Changing a minibinder against a PaaI family thioesterase

The binder covers a strand edge on this Eggerthellaceae PaaI family thioesterase, along with the neighboring helices and loops. All structures and outcomes here are model predictions, untested by experiment.

Target sequence: MALTDLLGIEVVSEGAERAEAAMPVTPDLHQPFGFLHGGATIALLETVASVGAGCRADFDRERPFGVDVHVRHRKSAQEGTLHAVAELDREEPSRAGGRKQFWNVVATDDAGDVVSEGVVVTKIVSLERLAEKERERAAARSEPA

Starting binder, 77 residues: SESREEWERLLREFLGEDGRFSASYTKEGRESEVRISGDEEPEPSQALGFAAVAEMLASGASDEEIARFVDALRAAS

Structure prediction before any mutation:
């Protein structure tokens, strides 16, 4: 069972510049972890940004990854559904190769109040570059100190 | 092991190429702010929820709270 299934995250819409998802606020998933309501919201926001990044990636040759999160939690959510939106702010080349996407993310409750908001940064990297990095790491681990 | 040290090690591997990452948490009344930053070239075998675990560590969650969330992540994978 994927984490998105466990948290009940449902993708509502997909797009290269905007994605939407929803997650129920259930006591069983959030109460045992105290401040995990913030952590579960982070998982939702990273997921919706990753959906958007996935729409910009050619999965035959590359993969998206979340690399940075900067989020403010404005309000606690106790019940109902969180509604998340990721909107692309910009895409830039990365110095290490690949390209980065800056996603403005917002989670709102059923009343339309902002629960959490901020930026998620994703990076799209080629499978070839990922394999090259793995070979470099393996070579470095096998060298004498 | 599910210890805090092991989770910090895994987060460094995931969020940073040579084990570096930064995570911070501040709280002001009912609001809080979280920053999580890592390496720009993460490992290909990433699992969901590392950003959430980084928030838990930065905000001072107990080992028990982290372990329960990690168990949920493992059950989902």
């Amino acid at each position: 069972m994927a984490l998105t299934d466990l948290l009940g995250i449902e993708v509502v819409s997909e797009g290269a510049e905007r994605a939407e998802a929803a997650m129920p606020v259930t006591p069983d998933l959030h109460q045992p972890f105290g401040f995990l309501h913030g952590g579960a919201t982070i998982a939702l926001l990273e997921t919706v940004a990753s959906v958007g990044a996935g729409c910009r990636a050619d999965f035959d040759r590359e993969r998206p990854f979340g690399v940075d999160v900067h989020v403010r939690h404005r309000k606690s959510a106790q019940e109902g559904t969180l509604h998340a939106v990721a909107e692309l702010d910009r895409e830039e080349p990365s110095r290490a190769g690949g390209r980065k996407q800056f996603w403005n993310v917002v989670a709102t409750d059923d009343a339309g109040d902002v629960v959490s908001e901020g930026v998620v940064v994703t990076k799209i990297v080629s499978l070839e570059r990922l394999a090259e990095k793995e070979r470099e790491r393996a070579a470095a681990r096998s060298e004498p100190a | 092991s599910e210890s805090r040290e092991e989770w910090e090690r895994l987060l460094r591997e995931f969020l940073g190429e040579d084990g570096r990452f930064s995570a911070s948490y501040t709280k002001e009344g009912r609001e809080s702010e979280v920053r999580i930053s890592g390496d720009e070239e993460p490992e290909p075998s990433q699992a969901l929820g590392f950003a959430a675990v980084a928030e838990m560590l930065a905000s001072g969650a107990s080992d028990e709270e982290i372990a329960r969330f990690v168990d949920a992540l493992r059950a989902a994978s």

1. With G38S/S59L, would the binder be expected to hold on more firmly? Binder G38 pairs with the backbone of target V67, while S59 has no steady contact. Result: No, less firmly, by prediction. No reliable complex emerges to explain why, and the start remains the working design.

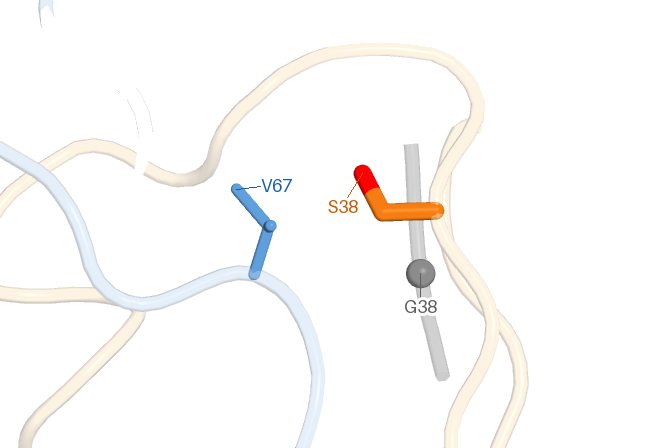
G38S near target V67, with the variant laid onto the earlier pose, the old side chain gray, the new orange and target residues blue. Each close-up shows one of several predicted models, with close polar atoms joined by dashes; a bond that most other predictions lack is treated as absent in the text.

2. Would you expect G38S/P42L/L48F to strengthen, weaken or preserve binding? Binder G38 pairs with target V67, loop residue P42 rests on target F65 and V67, and helical L48 touches target L3. Result: Strengthen, by this estimate, and all three carry forward. The binder shifts, adding hydrogen bonds from S38 to target D68 and from L42 to target G66, while F48 spans target L3, G39, A40 and A43. Leucine's backbone NH, which proline lacks, and the broad aromatic ring may both help.

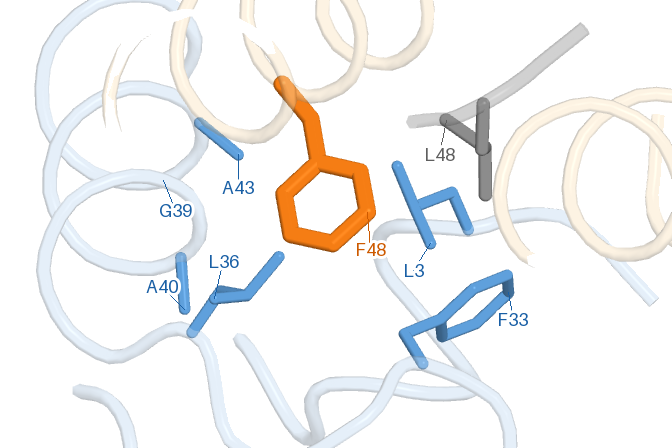
L48F with target L3, F33, L36, G39, A40 and A43, the old binder laid onto the new pose.

3. Is I36L/A52L predicted to bind more tightly than the working design? Binder I36 pairs with target V69, and helical A52 grazes target L36 and G39. Result: No, less tightly, as modelled. The pairing survives, and binder L52 presses on target G39 and A40, perhaps crowding that helix.

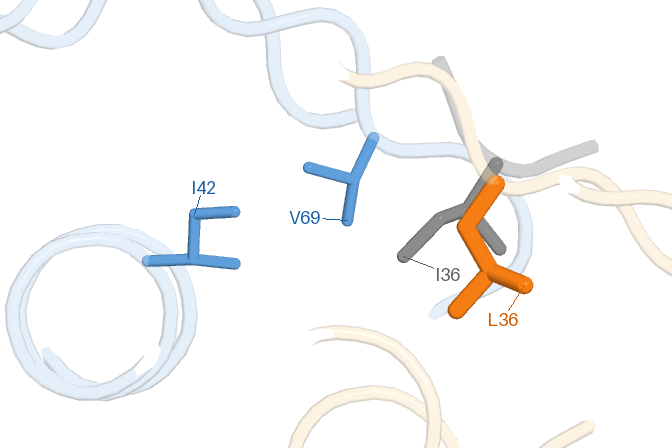
I36L with target I42 and V69.

4. What's the verdict on E40N? Binder loop residue E40 forms salt bridges with target K133 and R137. Result: Indifferent, with no real change predicted, so E40 stays. Asparagine hydrogen-bonds to the same partners, suggesting that the charge is dispensable.

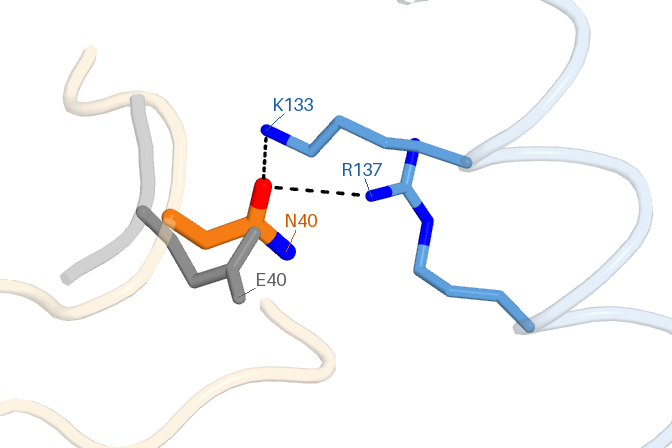
E40N with target K133 and R137.

5. Does G19V/S32A compromise recognition? Binder loop residue G19 has no lasting contact, and S32 pairs with the backbone of target H73. Result: No, predicted recognition improves greatly, and both carry forward. Their own contacts are unchanged, leaving the gain largely unexplained, though binder E55 now engages target G38 and H73, and binder S37 meets target D68.

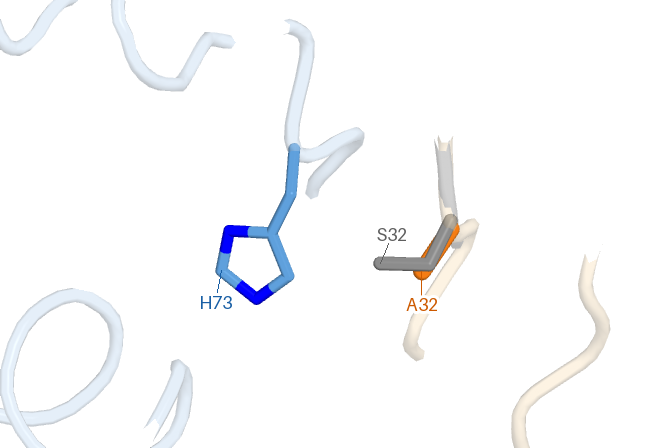
S32A with target H73.

6. Would V34Y/E43D/A52L give a firmer predicted hold? Binder V34 pairs with target V71 and leans on target I42; binder E43 and A52 brush target E46 and G39, respectively. Result: No, the predicted hold is far weaker. No dependable pose emerges. Tyrosine may be too large for valine's place, but the other changes could contribute.

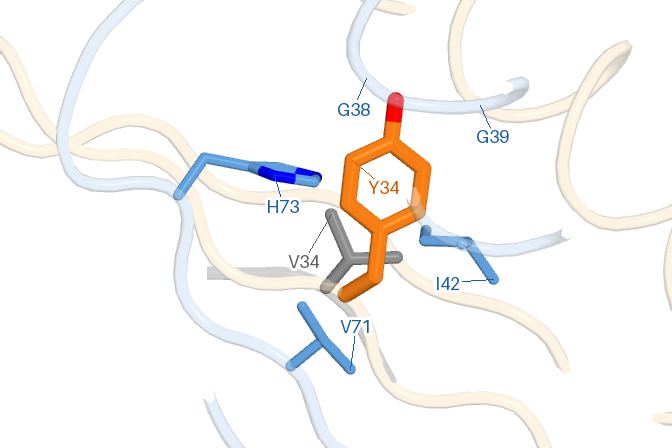
V34Y with target G38, G39, I42, V71 and H73.

7. By your estimate, does A32Q/S45P/L73Y strengthen, weaken or preserve binding? Binder A32 pairs with target H73, while helical S45 and L73 touch target L3 and F33, respectively. Result: Weakens it greatly, by prediction. The binder's placement becomes uncertain, so added bulk and proline's constrained backbone are only possible causes.

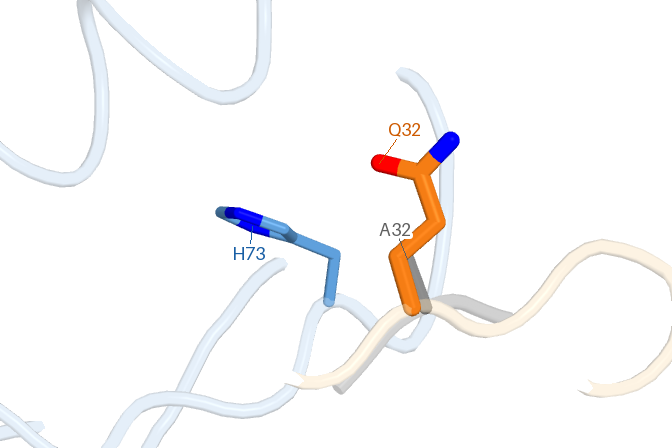
A32Q with target H73.

8. Is E33V/P44G/E55R expected to bind more tightly than the working design? Binder E33 hydrogen-bonds to target H70, P44 rests on target T4 and E46, and E55 touches target G38 and hydrogen-bonds to target H73. Result: No, far less tightly in the model, with no trustworthy pose. Removing both histidines' acidic partners may hurt, as may a flexible glycine in the helix.

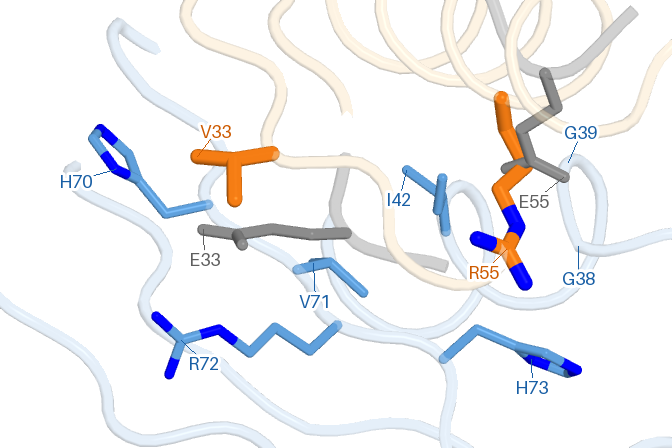
E55R and E33V with target G38, G39, I42, H70, V71, R72 and H73.

9. What's the verdict on E41D/A52L? Binder loop residue E41 lies on target F65 and forms a salt bridge with target R137; A52 skims target G39. Result: Unfavorable, with far weaker predicted binding. D41 bridges to target K123 and K133 instead, L52 presses on target G39, and binder L42, P44 and S45 lose contacts. Either change might unseat this stretch.

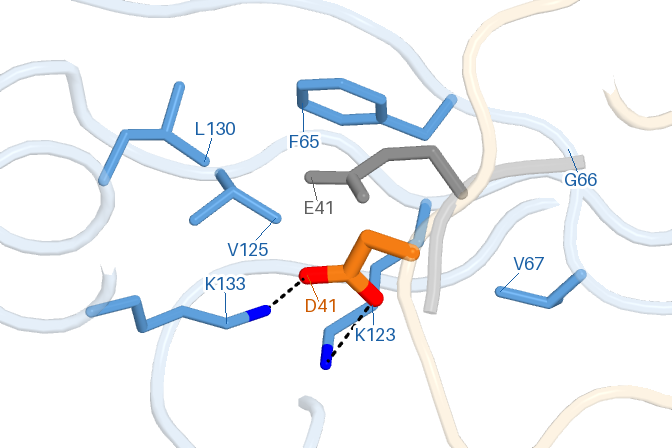
E41D with target F65, G66, V67, K123, V125, L130 and K133.

10. Does S45T compromise recognition? S45, early in the binder's second helix, sits against target L3. Result: Yes, predicted recognition suffers. Threonine hardly reaches L3, although binder A52 gains contact with target L36. The extra methyl group probably fits this spot poorly.

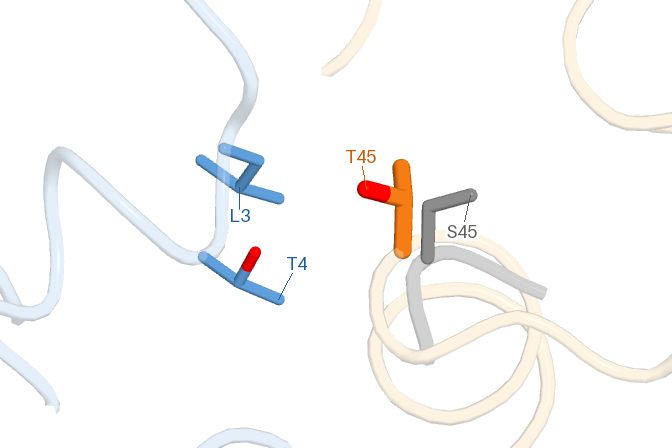
S45T with target L3 and T4.

11. Would the binder be expected to hold more firmly with V34H/L73Y? Binder V34 contacts target I42 and V71, and L73 lies against target F33. Result: No, far less firmly, by prediction, and without a credible pose. Both changes bring larger, more polar rings to hydrophobic contacts, and either could be responsible.

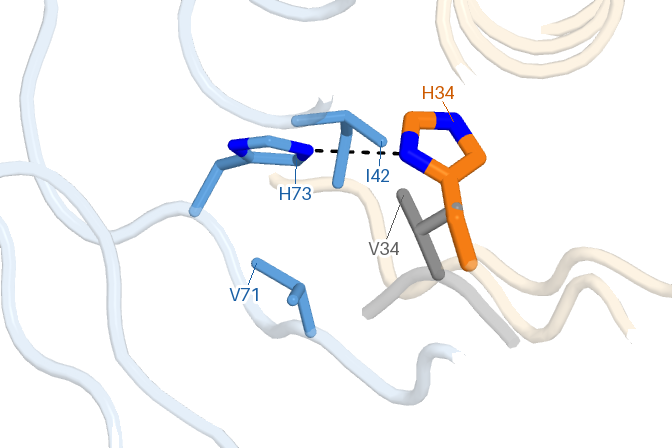
V34H with target I42, V71 and H73.

12. Do you expect A52S/E55D/L73F to strengthen, weaken or preserve binding? Binder A52 grazes target G39, E55 engages target G38 and H73, and L73 touches target F33. Result: Weaken, and greatly, by this estimate. D55 loses the hydrogen bond to target H73, plausibly because aspartate is shorter. Binder F73 and F48 are also no longer against target F33, so the cause may be shared.

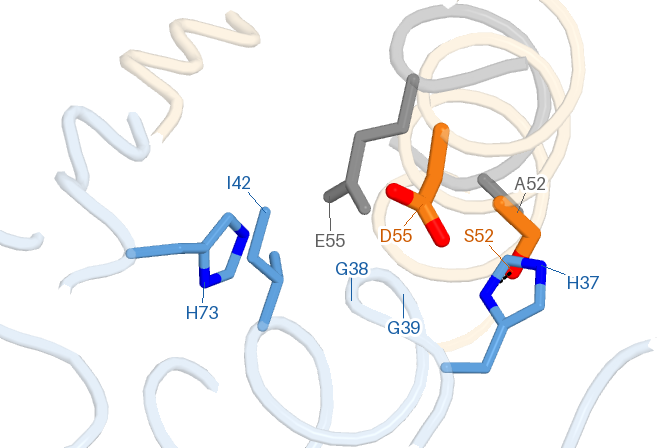
E55D and A52S with target H37, G38, G39, I42 and H73.

13. Is G16A/R35S/F48L predicted to bind more tightly than the working design? Binder G16 has no steady partner, R35 lies along and hydrogen-bonds to target H70, and F48 covers target L3, F33, G39 and A40. Result: No, far less tightly, as computed. The binder shifts, L48 moves to target A43 and E46, and S35 keeps only the hydrogen bond. Both smaller side chains probably sacrifice useful packing.

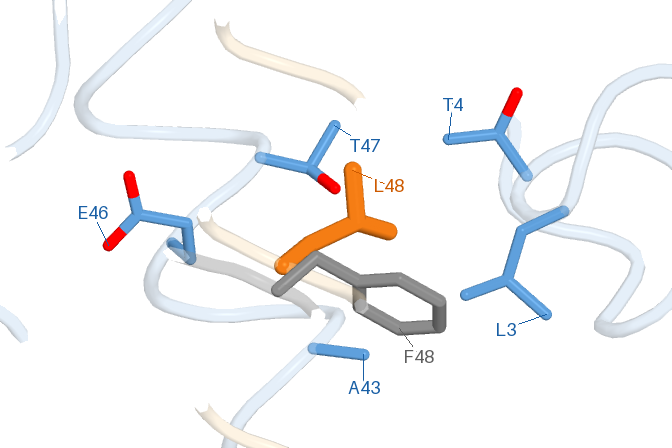
F48L with target L3, T4, A43, E46 and T47, the old binder laid onto the new pose.

14. What's the verdict on E33S/L42I? Binder E33 hydrogen-bonds to target H70, while L42 pairs with target G66 and touches target V67. Result: Unfavorable, with much weaker binding predicted. Binder I42 retains those contacts, but S33 loses its hydrogen bond, making the short serine the likelier cause.

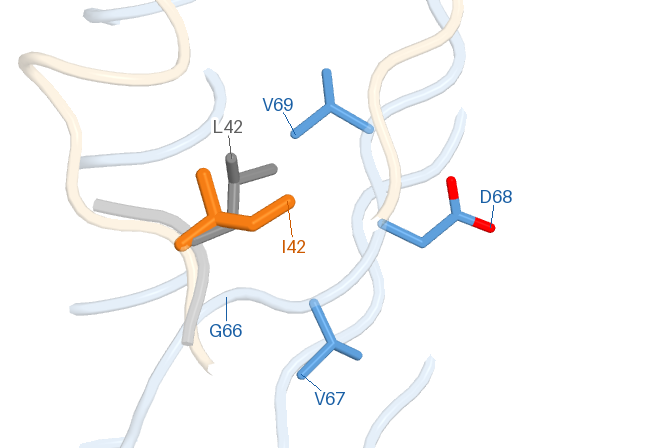
L42I with target G66, V67, D68 and V69.

15. Does I36L alone compromise recognition? Binder strand residue I36 meets target V69 through its backbone. Result: No, predicted recognition improves, and the change carries forward. Leucine keeps the pairing and also nestles against V69, perhaps because it branches farther from the backbone. Binder D39, F48 and M56 gain contacts with target K123, L7 and F35, respectively. This points to A52L as the burden in design 3, although the background differs.

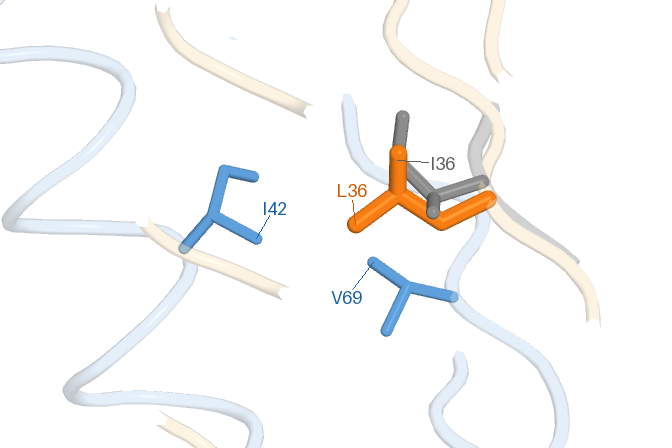
I36L with target I42 and V69.

16. Would S45L/A52S/S59L give a firmer modelled hold? Binder S45 touches target L3, A52 brushes target F35, L36 and G39, and S59 skims target F35. Result: No, the predicted hold is weaker. L45 stays on target L3, S52 hydrogen-bonds to target H37, and L59 reaches target F33. Binder D39 and L73, however, let go of target K123 and L3, which may outweigh those additions.

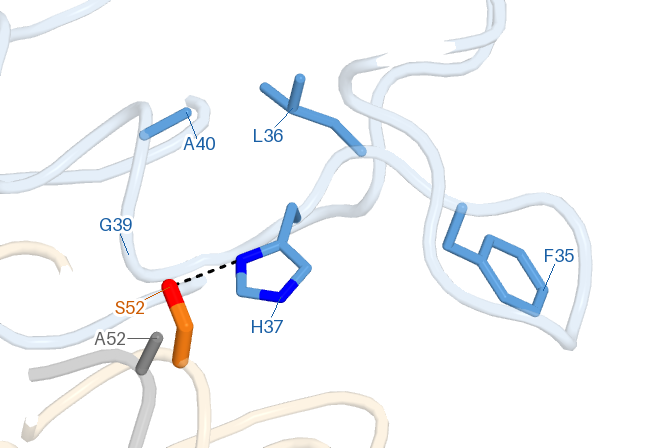
A52S with target F35, L36, H37, G39 and A40.

The best overall is design 15, carrying G19V/S32A/I36L/G38S/P42L/L48F and predicted to bind far better than the start.

Final sequence: SESREEWERLLREFLGEDVRFSASYTKEGREAEVRLSSDEELEPSQAFGFAAVAEMLASGASDEEIARFVDALRAAS

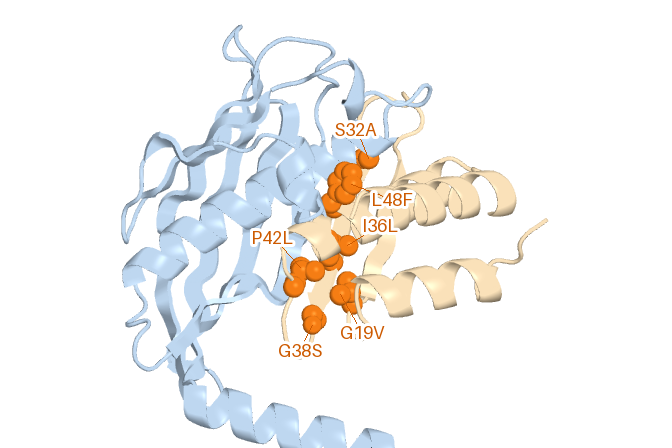
The final complex, with the target pale blue, the binder pale orange and side chains that differ from the start as orange spheres.

What, then, does this target want? The predictions favor backbone pairing from binder positions 32, 34, 36, 38 and 42 to target H73, V71, V69, V67 and G66, with small alanine at 32, compact valine at 34, serine at 38 and leucines at 36 and 42. They also favor an aromatic binder F48 against the target's helices, and glutamates at binder 33 and 55 long enough to reach target H70 and H73. Among the retained changes only I36L is tested alone; the others, including the contact-free G19V, succeed in groups.

The predictions disfavor threonine at binder 45 and, always in combination with other changes, rings at 34 or 73, anything larger than alanine at 52, and shorter side chains at 33, 48 or 55.